Designing a small binder for YqxD

Let us begin with a tryptophan. It sits on a helix of our target, the UPF0178 protein YqxD from Marinococcus, with greasy side chains on one hand and a cluster of acidic ones on the other. Our binder is a helical miniprotein of 65 residues.

Here is the target: MTKKEPTVYVDADACPHKETIDTWGADKNMAIVFVASSAHASNKMYEAETVMVENEPEAADMYIWNHVSAGDLVIADDHGLAAIALEKGASVLSFRGKRWKKGDEEWLLAGRYAGVLAKQGKQRVKGPKAISPEERQRFFEGLKVFETGDSASKW

And here is the starting binder: SVEGMTEEEAIEELMRQIERLPPEAQRFFRRLVRRLRRFGAINKETYLIVSRLIEKFPRGVRRMQ

Modelled complex:
Amino acid sequence: MTKKEPTVYVDADACPHKETIDTWGADKNMAIVFVASSAHASNKMYEAETVMVENEPEAADMYIWNHVSAGDLVIADDHGLAAIALEKGASVLSFRGKRWKKGDEEWLLAGRYAGVLAKQGKQRVKGPKAISPEERQRFFEGLKVFETGDSASKW
Amino acid sequence: SVEGMTEEEAIEELMRQIERLPPEAQRFFRRLVRRLRRFGAINKETYLIVSRLIEKFPRGVRRMQ
């Protein structure tokens, strides 16, 4: 059961890299599942499977939590989803290219607190942000590391 | 899981574990439990996952020590 090929789950409503992920997955014959709500339904034709969920807050997160298995990859920024996925033995790649692995849960959670404290002290944390070229490259590098199966050593 | 523990009992036990955390951590985990409850996802597997996450928190946050 644990020897199946990994599946990559993507929080597609929030993810800015959908074309990159789709192209990479097709090229590497990777099983990709975009999880999207009806409010974000797109006419774009991706090769990857798209699962439509209710247009409810966190419905995509719940879908991913229910389906992710050890060895899978989750592409998402939500720290609660990330922590659950890590505990289930999956890897997590953030939209800005941060690679999270088993054992990182406490640092992931600590980063959550740092964001809360910043809001208490300053109103202007960074505004809505375009992903920088460096972050795009870091994100793509994470996909490349995952595809090699070296994530246990290089993630 | 319904084995030996109802959903409500599992929630109460998680809340007792959460109570021992610093206030900011309590807010995070209470929200996580509410999300799981809202979607009917409190079961043996998710109970154990959240309980393990709570256990990890005190070790990694130097600021809280």

That tryptophan is the target's Trp65. The binder's second helix lays Leu32, Arg35 and Leu36 against it, while its third helix runs past the target's Ile84, Glu87 and Glu105. Every structure and effect we discuss is computed, with a structure prediction model judging each interface in place of an experiment. Each variant is made from the best design so far and compared with it, and replacements always refer to the binder.

1. We start with L53M, and computed binding goes down. Leu53, on the third helix, rests against the target's Ala83 and Glu105. With methionine there, the model cannot place the binder reliably, so we have no new contacts to inspect. Perhaps a compact, branched side chain fills this space better than a longer, flexible one. We keep the leucine.

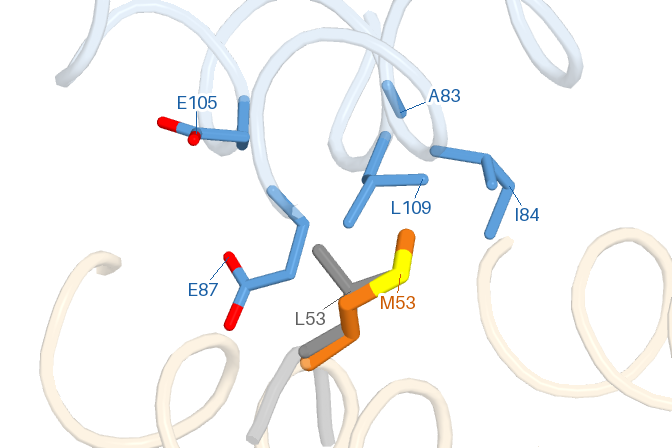
L53M beside the target's Ala83, Ile84 and Glu105, with the old side chain in gray, the new one in orange and target residues in blue. Dashes in these pictures mark polar contacts in a single prediction; the text follows the consensus of the predictions, so the two can differ.

2. L32E with R62Q gives a poorer predicted binder, with no dependable pose. The binder's Leu32 lies against the target's Trp65 and Ile84, whereas its Arg62 has no steady partner. Pushing a charge into that greasy contact is the likelier problem, although two simultaneous changes leave the matter open.

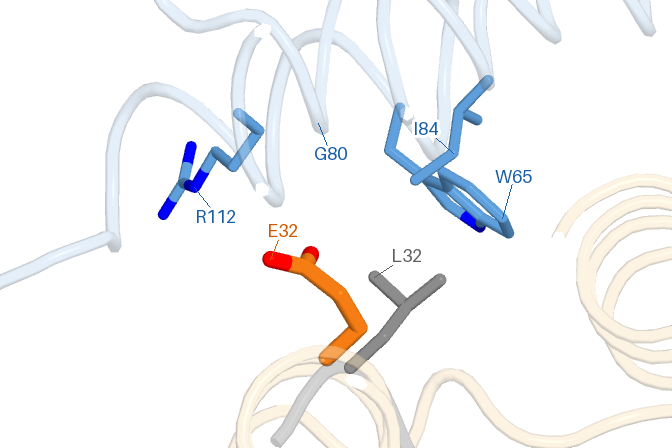
L32E with the target's Trp65, Gly80, Ile84 and Arg112.

3. R63Y is predicted to be tolerated. Arg63, near the binder's tail, makes no lasting contact, and the tyrosine settles against the target's Ala110. Notice that an extra contact need not bring a gain: this small patch at the rim apparently adds little. The starting design remains our reference.

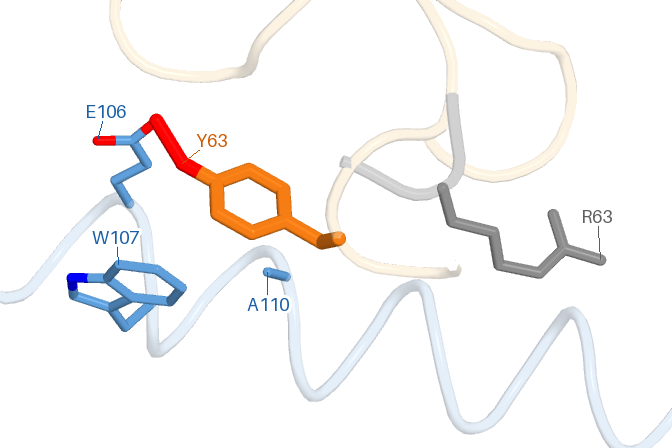
R63Y near the target's Glu106, Trp107 and Ala110, with the old binder overlaid on the new pose.

4. For I42S with G60L, the predicted effect is negative, and the binder's placement becomes uncertain. Neither Ile42, in a loop, nor Gly60, on the third helix, touches the target consistently, so lost contacts cannot explain it. Serine might weaken the binder's own packing, or leucine might be too bulky for the space that glycine leaves.

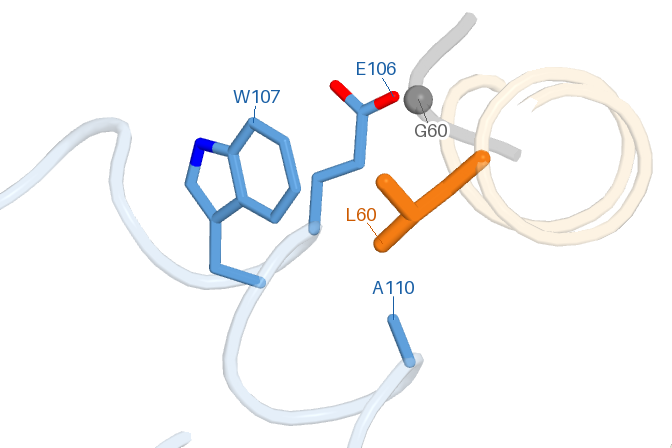
G60L near the target's Glu106, Trp107 and Ala110.

5. Combine E24S with I49M, and computed binding falls. The binder's Glu24 leans on the target's Tyr113, and at the other end of the site its Ile49 fits against Ile84, Glu87 and Lys88. No trustworthy pose emerges for the variant. Serine offers less surface to the ring, and methionine lacks isoleucine's firm, branched shape, so either could be responsible.

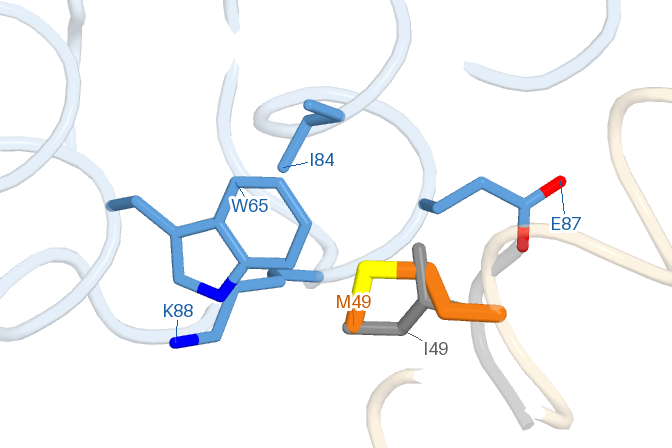
I49M among the target's Trp65, Ile84, Glu87 and Lys88.

6. R52K with G60A is predicted to be damaging, and leaves the docking unresolved. The binder's Arg52 lies along the target's Glu87 and forms a salt bridge with it, while Gly60 has no regular partner. Lysine keeps the charge but loses the flat guanidinium group, which can grip a carboxylate with two hydrogen bonds. That may matter, but we cannot separate it from the alanine's effect.

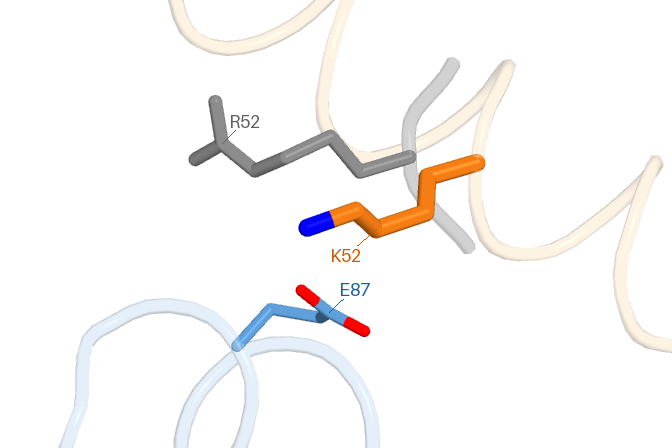
R52K beside the target's Glu87.

7. With E24I and R59N, computed binding stays about level. Ile24 keeps the contact with the target's Tyr113 and adds Val116, a sensible pairing of nonpolar side chains. Asn59 gives up the arginine's salt bridge to the target's Glu106, and elsewhere the binder's Thr46 meets Trp65. Gains and losses may cancel, or all may be minor. We carry neither replacement forward.

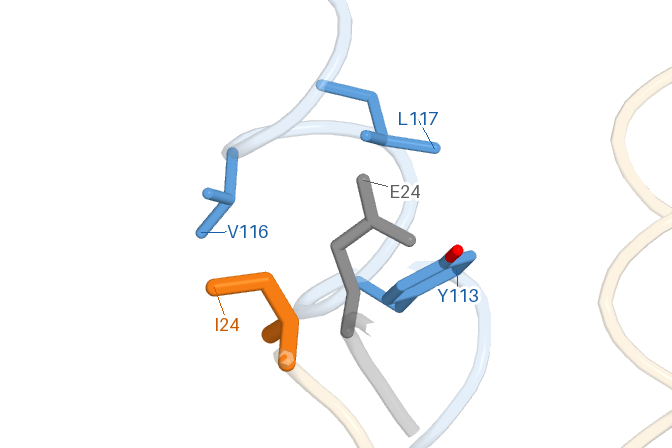
E24I with the target's Tyr113, Val116 and Leu117.

8. R35Y with F39R makes a poorer predicted binder, one the model cannot position with confidence. Consider what these residues were doing. Arg35 lies against the target's Trp65 and forms salt bridges with Glu58, Asp61 and Asp78, while Phe39 covers Glu58, Ala59 and Met62. The variant takes a positive charge out of an acidic cluster and puts one on a partly greasy patch. Both moves look unfavorable, though neither is tested alone.

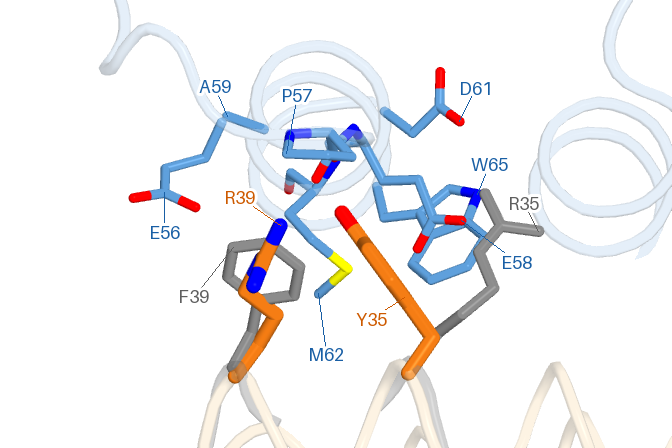
R35Y and F39R near the target's Glu58, Asp61, Met62 and Trp65, with the variant overlaid on the earlier design's pose.

9. V50E has a negative predicted effect, and no reliable complex is found. Val50, on the third helix, has no steady contact with the target, so the contacts offer no explanation. One possibility is that valine helps hold the binder's helices together, a job for which a charged side chain is badly suited.

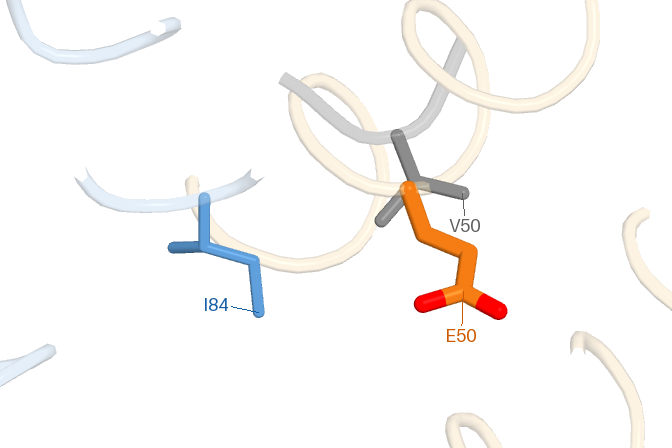
V50E near the target's Ile84.

10. R62S leaves computed binding essentially unchanged. Neither arginine nor serine engages the target here, although the binder's Arg38 picks up a salt bridge to Glu58 and its Thr46 touches Trp65. Since Arg62 seems dispensable, suspicion for variant 2 falls more heavily on L32E. We stay with the starting design.

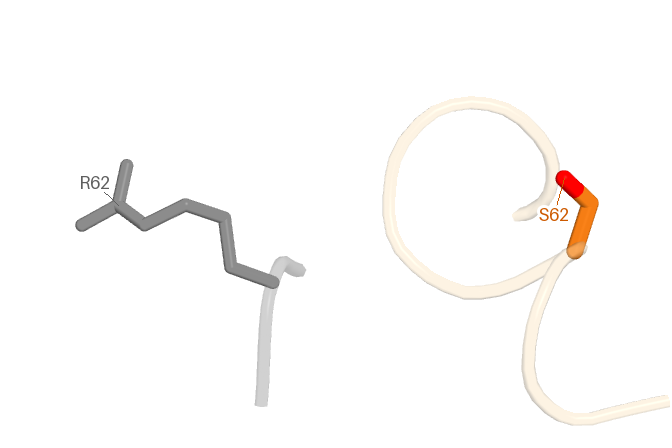
R62S, with the old binder overlaid on the new pose and no target residue close enough to draw.

11. I11M with F39W is predicted to be neutral. Position 11, on the first helix, stays clear of the target. Trp39 covers the target's Ala59 and Met62 as phenylalanine did, but loses Glu58. The binder's Leu36 also leaves Met62, while its Thr46 and Leu53 gain contacts with Trp65 and Glu87. This patch seems to accept a larger ring without rewarding it, and we adopt neither change.

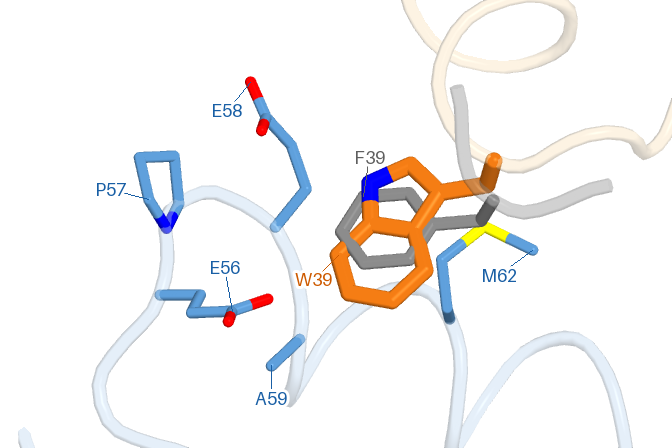
F39W with the target's Glu58, Ala59 and Met62.

12. V61L gives a better predicted binder. Both valine and leucine only graze the target's Ala110, and the other shifts are modest: the binder's Leu53 now lies against Glu87, while its Arg52 stops packing there. These contacts hardly explain the gain. Leucine favors a helix more than valine does, so it may steady the end of the third helix. This becomes the best design so far.

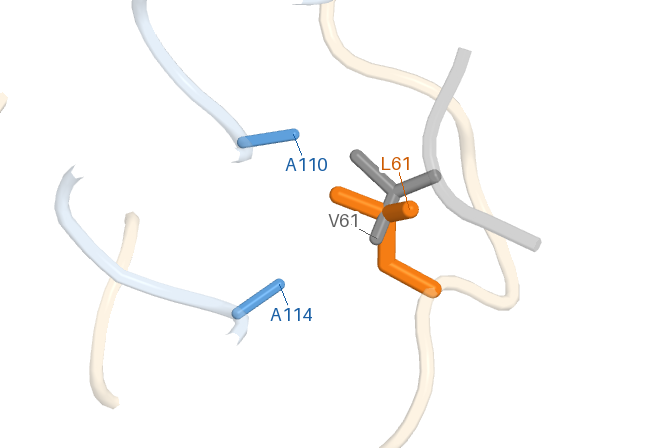
V61L near the target's Ala110 and Ala114.

13. Add F28W and M64V, and computed binding goes down, with no convincing pose. The binder's Phe28 nestles against the target's His79, Gly80 and Leu109, and its Met64 touches Ala114. Because glycine has no side chain, a ring can come close to the backbone there, and tryptophan may be too large for such a fit. Shortening Met64 could also contribute.

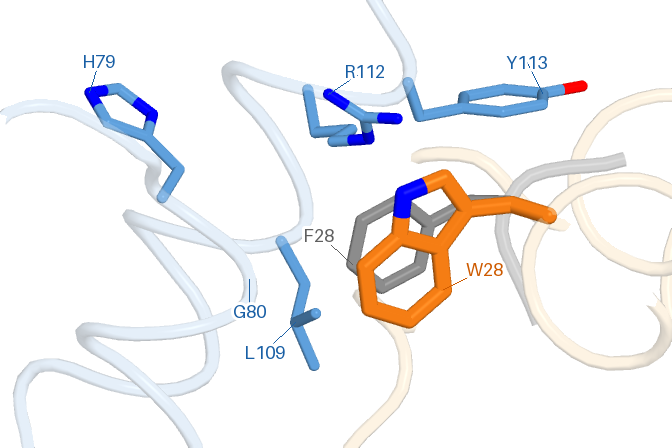
F28W among the target's His79, Gly80, Leu109 and Arg112.

14. K56R is predicted to be damaging. The binder's Lys56 bridges the target's Glu87 and Glu105, with the positively charged Lys102 close by. Arginine preserves the charge, yet the model no longer settles on a pose. Its broader head may fit poorly between the acids or press too near Lys102. A conservative replacement, you see, is not always harmless.

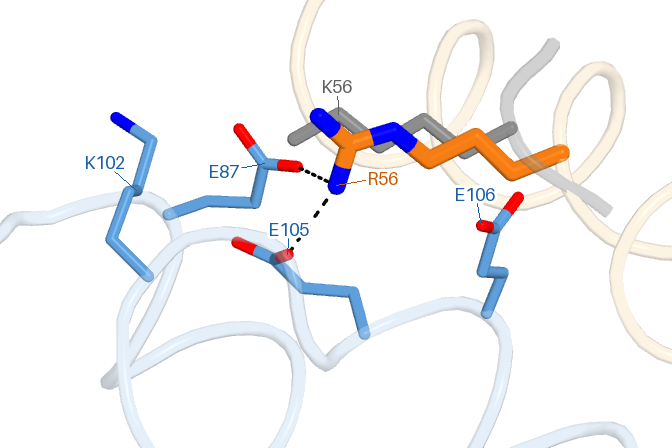
K56R with the target's Glu87, Lys102, Glu105 and Glu106.

15. For E19R with A25G, the predicted effect is positive. Neither position, on the first and second helices respectively, contacts the target steadily before or after. Elsewhere, however, the binder's Phe28 gains the target's Arg112, Leu53 gains Ile84, and Pro58 gains Ala110. The helices may seat themselves a little differently, or the added positive charge may suit this acidic site. We cannot divide the credit, and both replacements join V61L in the best design so far.

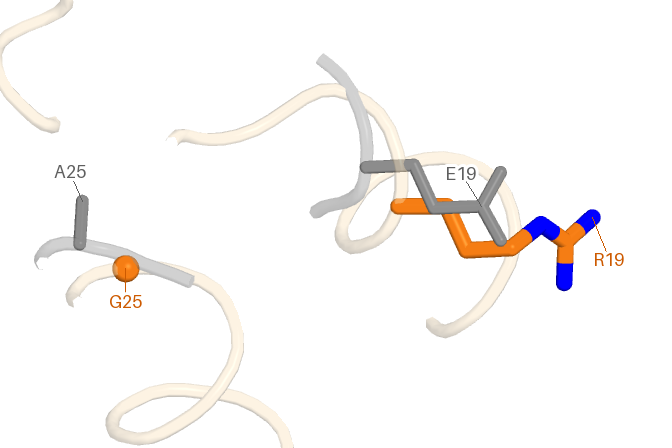
A25G and E19R, with no target residue close enough to draw.

16. F28M makes a far poorer predicted binder. Phe28 now touches the target's His79, Gly80, Leu109 and Arg112, and with methionine the complex can no longer be modelled confidently. This time the replacement stands alone, so we know where the loss comes from. Together with variant 13, it suggests a hollow that suits a flat ring of phenylalanine's size.

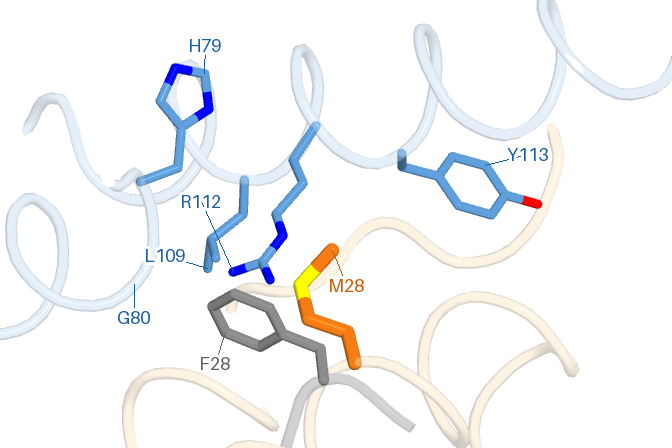
F28M among the target's His79, Gly80, Leu109 and Arg112.

17. With P58E and G60A, computed binding goes up sharply. Glu58 of the binder gives up proline's contacts with the target's Leu109 and Ala110, and Ala60 just brushes Glu106 and Ala110. Around them, the binder's Phe29 and Leu53 reach Leu109 and its Arg59 forms a salt bridge with Glu106, though Leu53 leaves Ile84. Proline and glycine both tend to disrupt helices, so replacing them plausibly helps the third helix sit properly. Remember, though, that G60A also appears in variant 6, where computed binding falls; its own contribution is unknown. The pair goes into the best design so far.

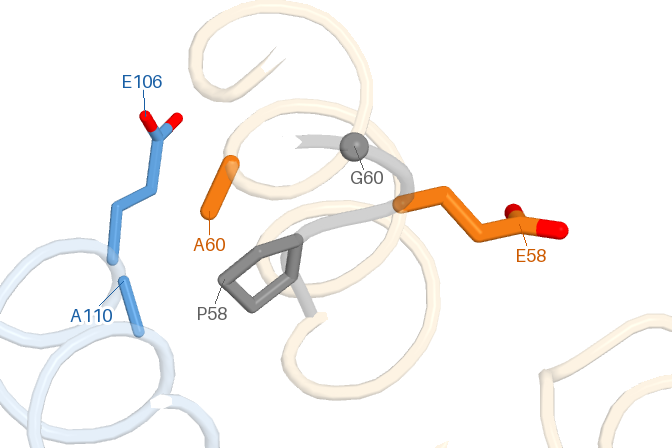
P58E and G60A near the target's Glu106 and Ala110, with the old binder overlaid on the new pose.

18. R38V with A41L has a strongly negative predicted effect. Valine loses Arg38's light touch on the target's Pro57 and Glu58, and in the binder's loop, Leu41 meets Asn66 where alanine met Met62. The binder's Arg31 and Arg35 gain contacts around the target's acidic loop, but across the site Phe28 loses His79, and both Phe28 and Phe29 lose Leu109. A bulkier loop residue may tilt the binder away from that patch, although the missing arginine could matter too. We discard both.

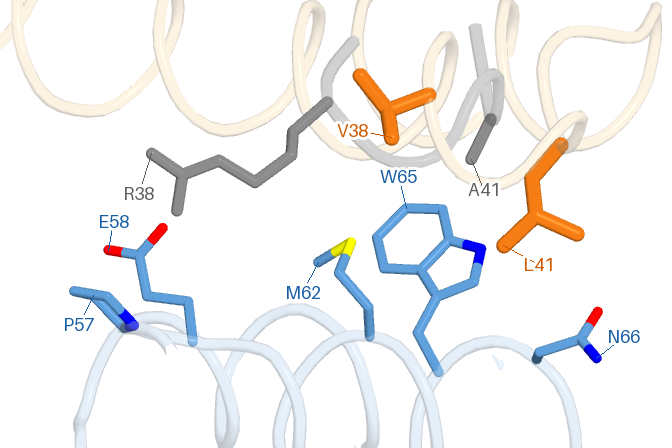
A41L and R38V with the target's Pro57, Glu58, Met62, Trp65 and Asn66.

The best design overall is variant 17, carrying E19R, A25G, P58E, G60A and V61L. It is a far better predicted binder than the start, and its interface is modelled with confidence.

Here is its sequence: SVEGMTEEEAIEELMRQIRRLPPEGQRFFRRLVRRLRRFGAINKETYLIVSRLIEKFERALRRMQ

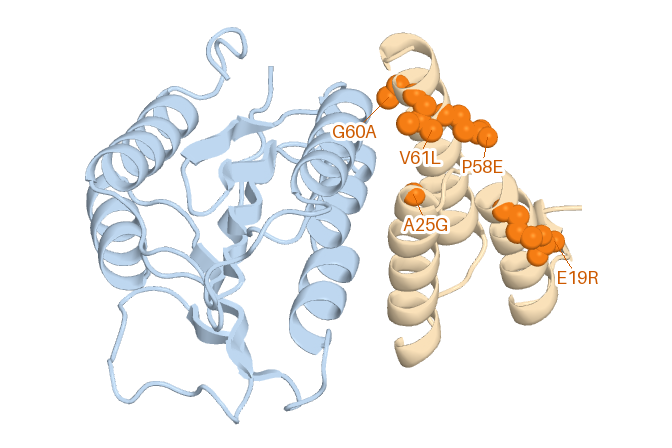
The final complex, with the target in pale blue, the binder in pale orange and the side chains that differ from the start as orange spheres.

So what does this target want? The predictions favor a nonpolar center: phenylalanine at binder position 28 against the target's Gly80 and Leu109, leucines at 32 and 36 against Trp65 and Ile84, and branched side chains at 49 and 53. An aromatic ring at 39 covers Met62, with either phenylalanine or tryptophan accepted. Around that center they favor positive charges, with Arg31 and Arg35 facing the target's Glu58 and Asp78, Arg52 facing Glu87, and Lys56 between Glu87 and Glu105.

The computed gains come from positions that touch the target lightly or can give up their contacts, and they leave the central side chains intact. In particular, the predictions favor helix-forming residues at 58, 60 and 61, where the final design has glutamate, alanine and leucine. They argue against methionine at 28 or 53, arginine at 56 and glutamate at 50. Less certainly, because these changes come in pairs, they also discourage a charge at 32 or 39, a larger ring at 28, and extra bulk at 41 or 60.